The target was a PD-(D/E)XK nuclease superfamily protein from Bacillota.

Target sequence: MLKATVSQETEKVAQILHDIHNSEIPILQYNDENSLSCIVTLAYLSARDTYRVEREEKTGKGFADFTFHPMRKADLPFILELKKDETVDIAIKQMKEKEYFQKFIKEHENVLLVAICYDSKIKNHTCKIESVYFREV

Starting minibinder: SEEELLFEEKFDFQISDDLKIVIEFELYRSENSYTLSVKINGKEFERSLEDFGGSKDKFFDFVEKAFLLAFRAKFAGDEKALDKLLKLLQ

Predicted structure:
């Protein structure tokens, strides 16, 4: 999961989430963002070896769903926004407008904006990833 | 030595009208180790990297398995998942 995310392999990111979700669908009582965010947490559990992961972290003009702080400065930080029944473009727009990248601007040259959307009608995940580059100070 | 909290998650749900289950996960990193703390209604279960012979792969596989069982107990209506989690943590 982590490798696919930092390599911007959006279809693979969405497929991994879909596979985790489908293994649990016959049993799950899905109707809220809390259960969907737990699927994301499961997908990134091994990332804790190299990233500190914060949920609902205050940054910029709001609270980012997930922020991935690398333990090594050479590793790429990323921010993940999860939406239900909305588009990946809305999530990317929100992350930009809220300036969630503000925590990373001093120590990193860029950040990935990772948008994940779950469509409850077709029961599928989509992913979009955009790189944001900072000016050096 | 200082410990850094890497991750925290809480699962709370009713198993009957009179019994609420609260499961709390905390993952800590120290200088050369990792520690998972799982509390179930205040009773703490702890595993460290050393409990897995220093294997990060085995340690994180255990964390994933424990987390999935707690997830199933809360969100999937899996009545046996709590018992499986308790057996896993012993």

Nothing here was measured in the lab: the structures and the effects on binding were all computed.

The first mutant was L68E, and its predicted binding was weaker than that of the baseline, the best design so far. Binder L68, on helix 1, had rested against target E24, and with glutamate there the complex could not be modelled reliably. Putting two negative charges side by side was a likely cause.

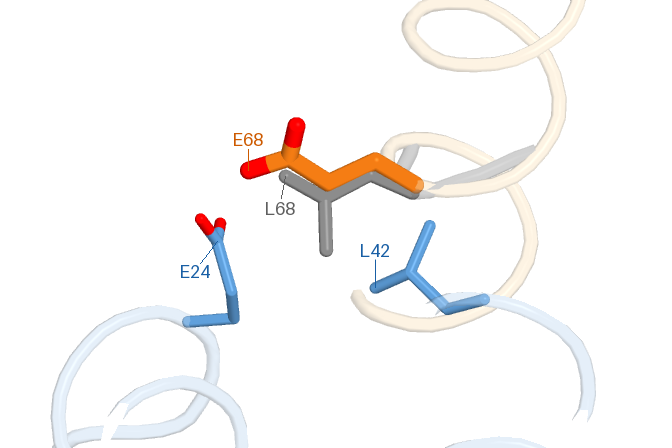
Binder change L68E, with the old side chain in gray, the new one in orange and target E24 and L42 in blue. Only one of the repeated predictions is pictured each time, with dashes for its possible hydrogen bonds; some don't hold up in repeat predictions, and the text doesn't count them.

Incorporating A76D reduced predicted affinity. Binder A76, further along helix 1, had only grazed target L28, yet the mutant had no dependable binding mode. A carboxylate may have been costly so close to that nonpolar loop residue.

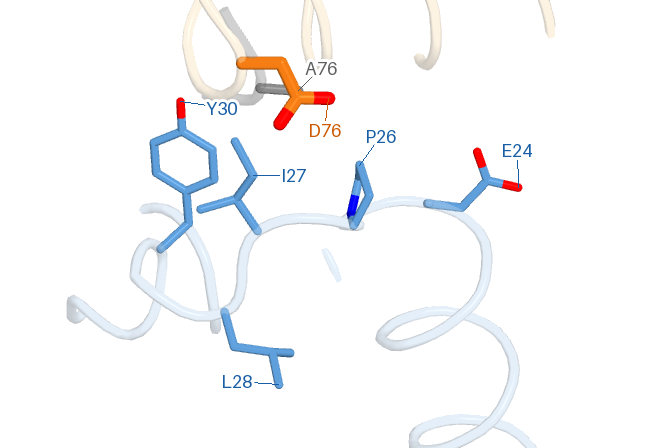
A76D with target E24, P26, I27, L28 and Y30.

Per the model, A76S probably left recognition of the target intact. Serine traded the faint contact with target L28 for an equally faint one with P26. A small neutral side chain seemed acceptable where aspartate had not been, but it offered no gain and was not kept.

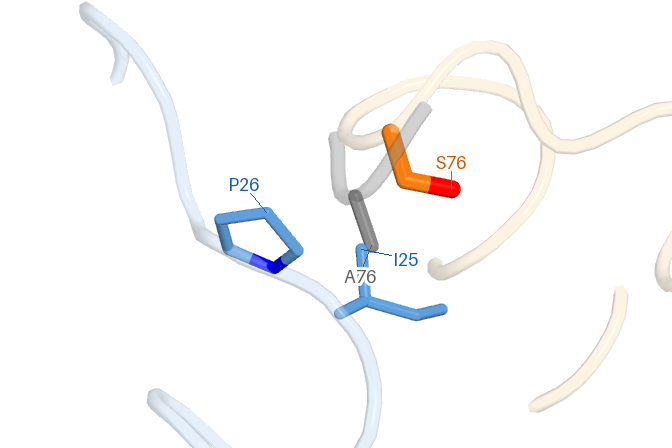
A76S near target I25 and P26, with the old binder laid onto the new pose.

Next came F7Q+F60M+A76P, whose computed binding fell below the baseline. Binder F7 on strand 1 had lain against target T41, L45 and R48, binder F60 against target D49, and binder A76 lightly against target L28. The mutant could not be placed with any certainty. Proline might have disturbed helix 1, but the three effects could not be separated.

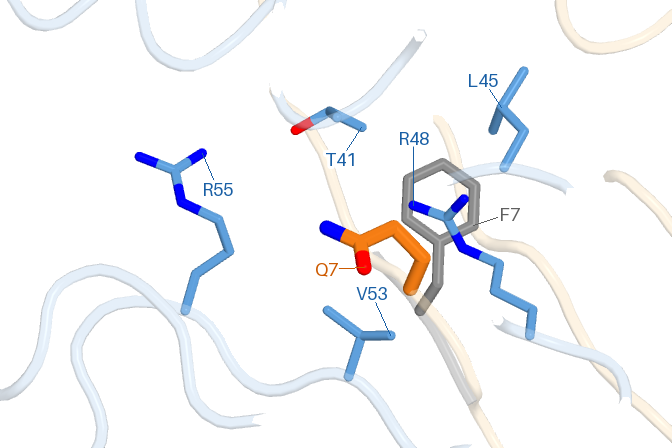
F7Q with target T41, L45, R48, V53 and R55.

Introducing F7Y did not appreciably alter predicted affinity. Tyrosine covered target T41, L45 and R48 just as phenylalanine had, suggesting that the ring did the work and the hydroxyl was merely tolerated. The baseline kept F7.

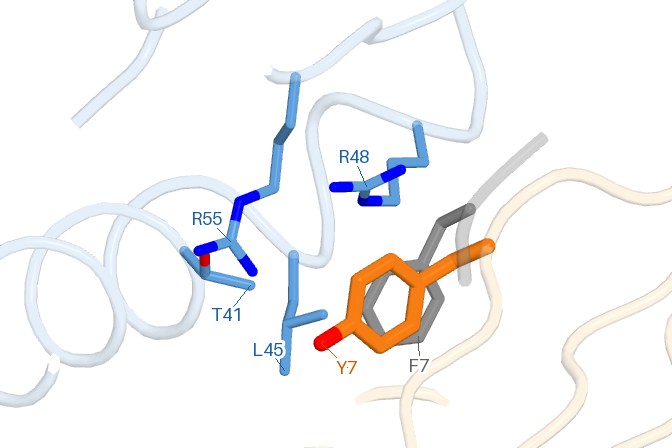
F7Y with target T41, L45, R48 and R55.

According to the model, F67W probably impaired recognition. Binder F67 on helix 1 had sat against T41, L42 and L45 on a target helix, and tryptophan left no convincing arrangement of the complex. The larger indole may not have fitted this largely nonpolar patch.

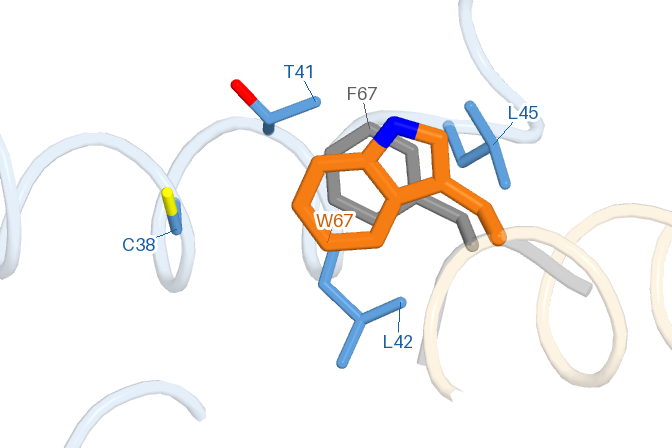
F67W with target C38, T41, L42 and L45.

For F67L, predicted binding was also weaker than the baseline's, again without a reliable placement. Leucine preserved the hydrophobic character but perhaps could not span target T41, L42 and L45. With both a larger and a smaller residue losing, the site appeared to prefer phenylalanine's shape.

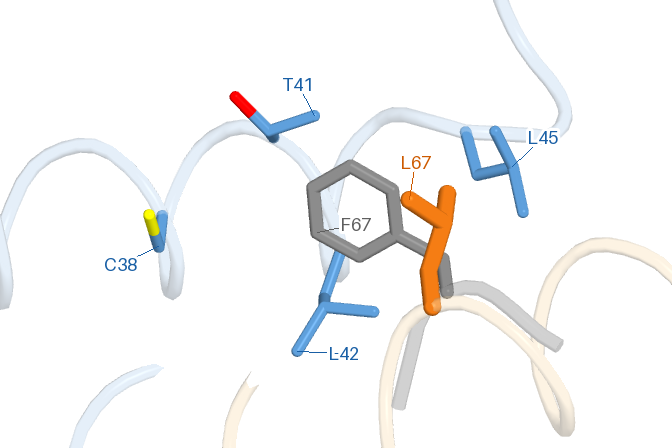
F67L with target C38, T41, L42 and L45.

Incorporating F60R+F75H+A76I lowered expected affinity. In the baseline, these helix 1 positions had met target D49, S35 and, marginally, L28, respectively. Arginine might have looked like a good partner for the aspartate, but the modelled complex was too uncertain to show any pairing, and no single change could be blamed.

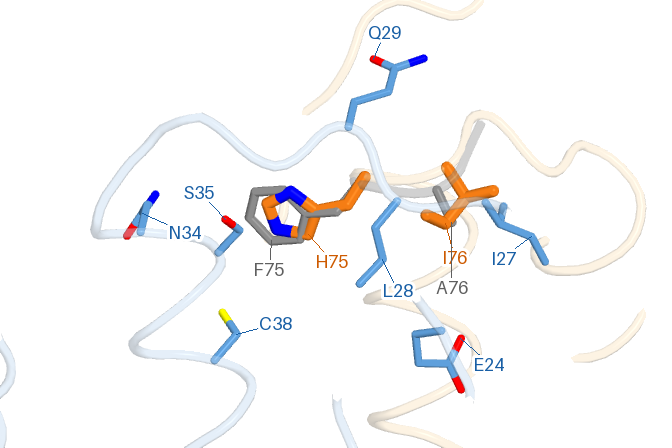
F75H+A76I laid onto the earlier design's pose, with target residues including L28, N34, S35 and C38.

The model indicated that F71D probably harmed recognition. Binder F71 on helix 1 had nestled against target L28, C38 and I39, whereas the aspartate mutant found no trustworthy position. Burying a charge among those hydrophobic side chains would have meant shedding its water with little in return.

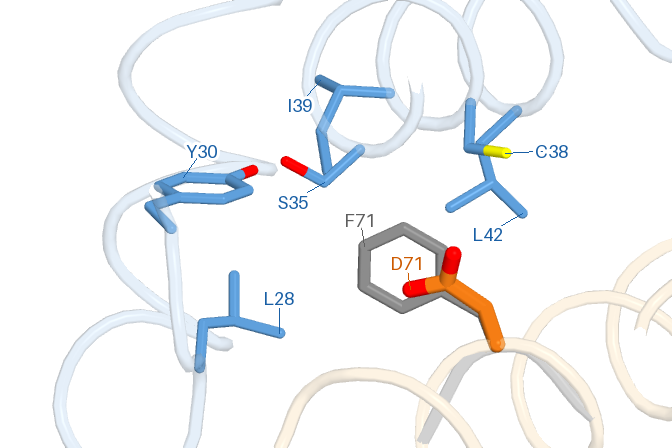
F71D laid onto the earlier design's pose, with target L28, Y30, S35, C38, I39 and L42.

For F71M, predicted binding was far stronger than the baseline's. Methionine kept target C38 and I39, gave up L28, and reached I25 and L42. Binder R72 also gained a hydrogen bond to the backbone of target E24. Taken with the aspartate result, this suggested a site that wanted a nonpolar residue and was better filled by a flexible chain than by a rigid ring. This mutant became the baseline.

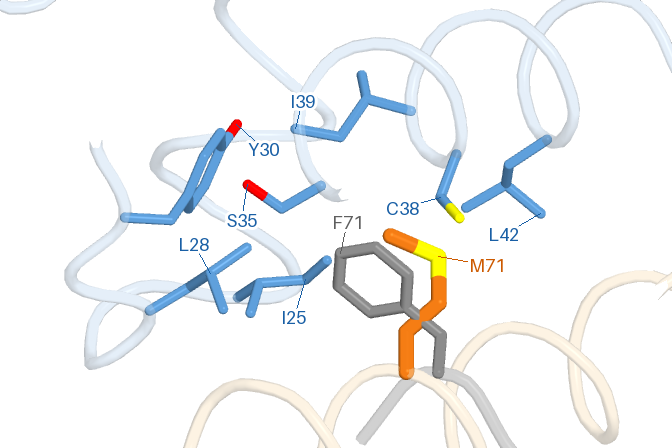
F71M with target I25, L28, Y30, S35, C38, I39 and L42.

Adding L27I boosted predicted affinity, and the change was carried forward. Neither residue at this binder strand 2 position held a persistent contact with the target in this comparison, so the contacts did not explain the gain. Isoleucine's general preference for β-strands was one possibility.

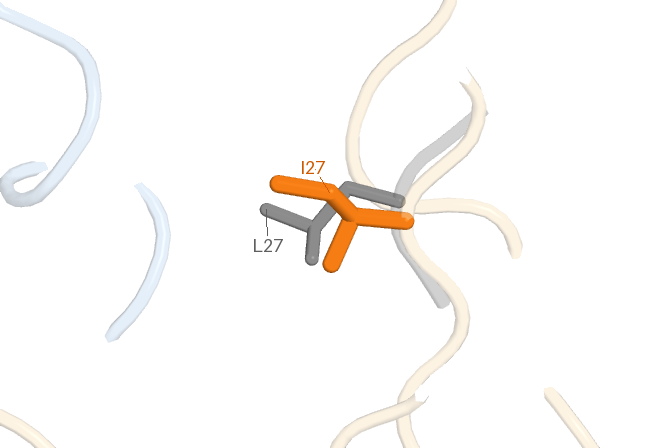
L27I in the binder, with no target residue close enough to be drawn.

Per the model, E8K+Y34L+V63A probably enhanced recognition. Binder position 8, on strand 1, had no lasting target contact before or after. On strand 3, Y34L reduced a hydrogen bond with target D49 to a slight touch, while on helix 1, V63A mostly withdrew from target L45, which binder F67 also lost. Meanwhile, binder R29 gained a salt bridge to target D49. Removing the tyrosine may have made way for that arginine, although no mutant isolated the effect. All three changes entered the baseline.

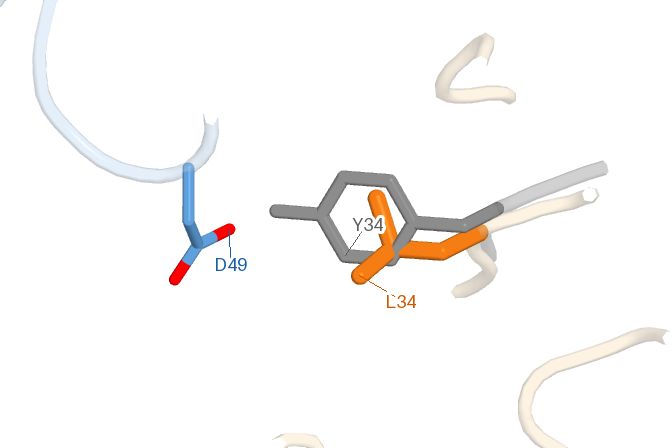
Y34L with target D49.

The next mutant, F60L, was predicted to bind far more weakly than this baseline. Binder F60 had stretched across target L45, S46 and D49, but leucine reached only S46. The binder also lost the R29 salt bridge to target D49, the L6 backbone hydrogen bond to target R48 and the L68 contact with target L42. The broad ring seemed to help seat the binder well beyond its own patch.

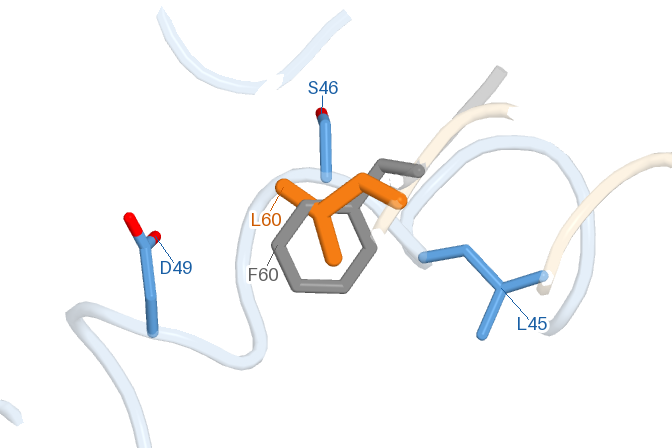
F60L with target L45, S46 and D49.

Introducing R29V reduced computed affinity. From strand 2, binder R29 had given target D49 both a salt bridge and a hydrogen bond to its backbone, while the short, uncharged valine made no consistent contact. The hydrogen bond from the binder's L6 backbone to target R48 went too. A new contact between binder A76 and target P26 apparently did not compensate.

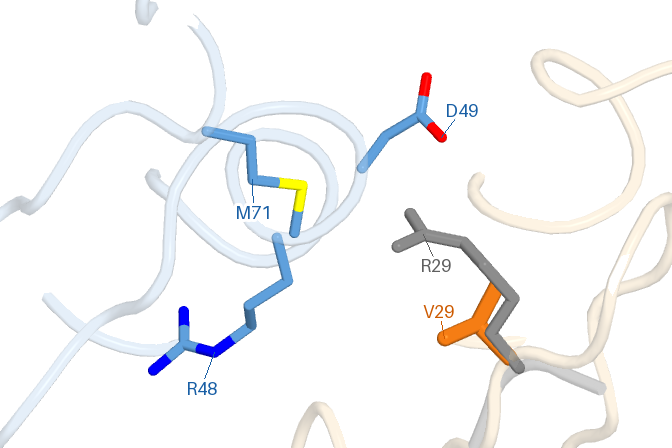
R29V with the target's R48, D49 and M71.

In the model, L6N+F11D+R72P impaired recognition severely. Binder N6 preserved the backbone hydrogen bond and packing with target R48, but D11, also on strand 1, lost the contact F11 had made with target C38. Binder P72 touched target I27 in place of arginine's salt bridge and hydrogen bond with target E24. Binder M71 also came away from target I39 and L42, and binder R29 lost its salt bridge. A proline distorting helix 1 and a charge replacing a nonpolar ring were both plausible causes, but neither was tested alone.

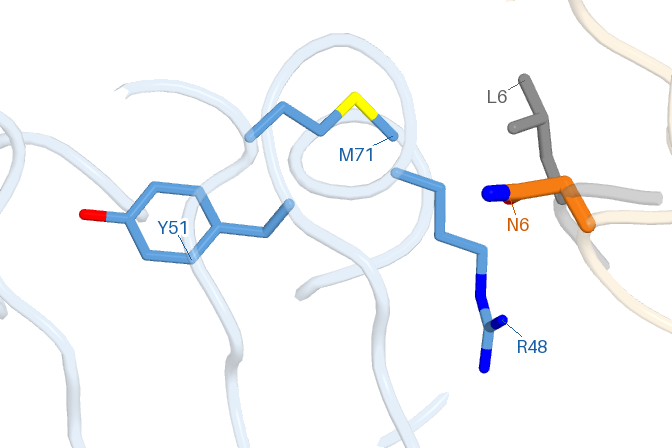
L6N with the target's R48, Y51 and M71.

With F75W, predicted binding was on par with the baseline. Tryptophan met the same target residues as phenylalanine, L28, N34, S35 and C38, although binder F11 lost touch with target C38. There seemed to be more room here than at binder position 67, but the change was not kept.

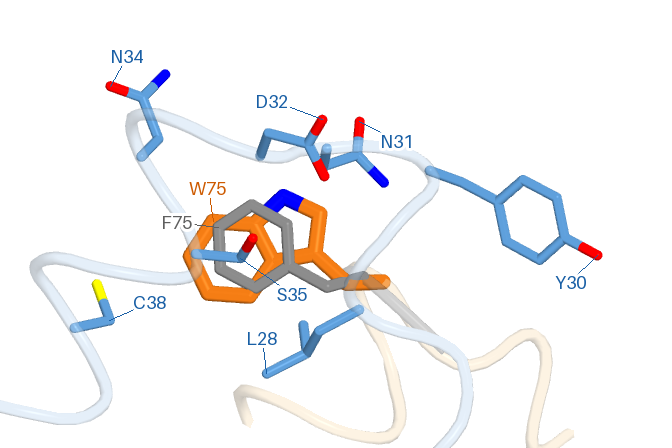
F75W with target residues including L28, N34, S35 and C38.

Incorporating L6D left expected affinity about the same. Aspartate kept the backbone hydrogen bond to target R48 and replaced leucine's packing with a salt bridge. Binder F60 gained contact with target R48, and binder R29 hydrogen-bonded to that residue's backbone but lost its salt bridge to target D49. Binder F11 also left target C38. The gains and losses appeared to cancel, and L6 stayed.

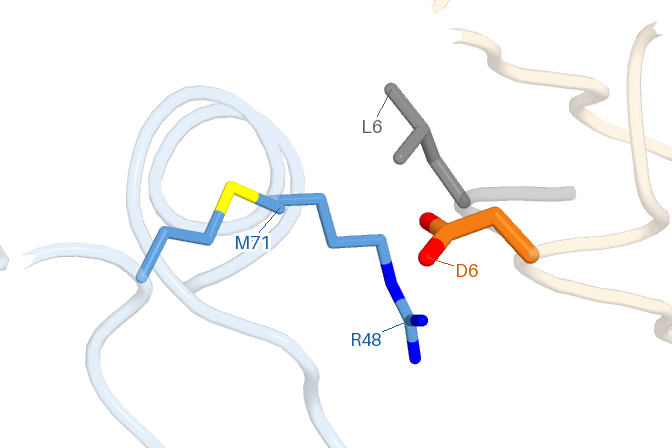
L6D with the target's R48 and M71.

By the model's estimate, S1N probably left recognition intact. Neither residue engaged the target steadily from the binder's N-terminal loop. The contact between binder F11 and target C38 again disappeared without evident cost, and the change was not adopted.

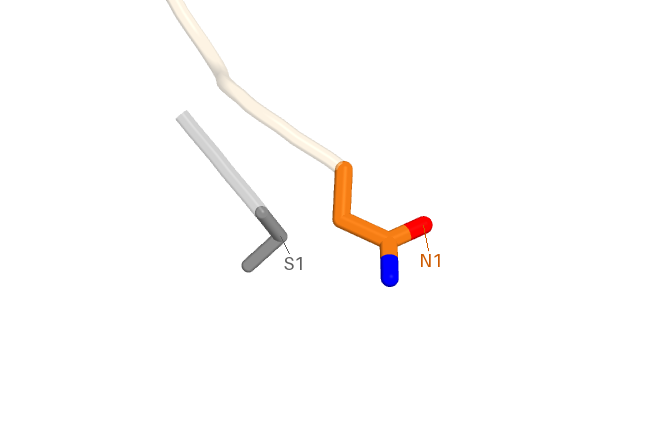
S1N in the binder, with no target residue near enough to be drawn.

For E64Y, computed binding was comparable to the baseline's. Binder E64 on helix 1 had lain along target L42 and L45. Tyrosine kept target L42, dropped L45 and hydrogen-bonded to target E24, which looked like an even exchange. The baseline retained E64.

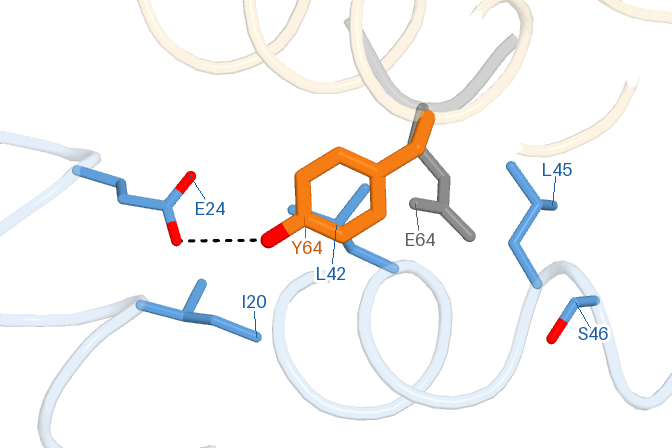
E64Y with target I20, E24, L42, L45 and S46.

The best design overall carried E8K+L27I+Y34L+V63A+F71M. It was predicted to bind far better than the starting minibinder, and its interface was modelled with confidence.

Final sequence: SEEELLFKEKFDFQISDDLKIVIEFEIYRSENSLTLSVKINGKEFERSLEDFGGSKDKFFDFAEKAFLLAMRAKFAGDEKALDKLLKLLQ

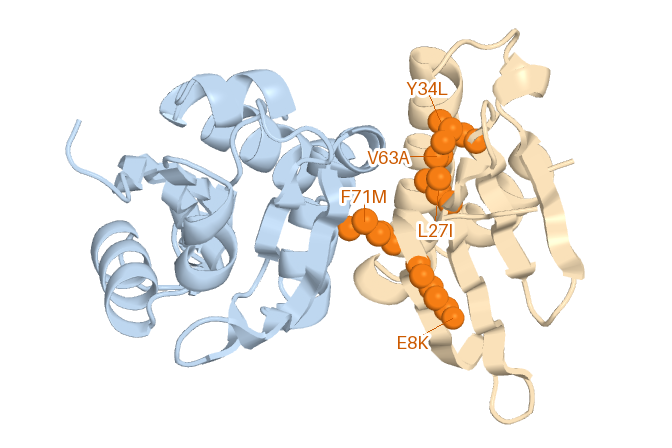
The whole final complex, with the target in pale blue, the binder in pale orange and the side chains that differ from the start as orange spheres.

Overall, the predictions favored a binder that covered the target's nonpolar stretch of I25, C38, I39, L42 and L45 with well-fitting side chains, mostly from helix 1. The clearest binder preferences were flexible methionine at 71, phenylalanine at 60 and 67, and leucine over glutamate at 68. Binder positions 7 and 75 each accepted another aromatic ring, and 64 took glutamate or tyrosine. Binder I27 was favored too, and in the final complex it lay against target L45.

Around that core, the predictions favored basic binder residues facing the target's acids: R29 and K56 at target D49, and R72 at target E24, though only R29 was tested alone. Binder position 6 held target R48 through a backbone hydrogen bond that survived each side chain tried there. The changes to avoid were acidic residues at binder positions 68, 71 and 76, leucine in place of F60 or F67, tryptophan at 67, and loss of the arginine at 29. Proline in helix 1 also looked unfavorable, although it only ever appeared alongside other changes.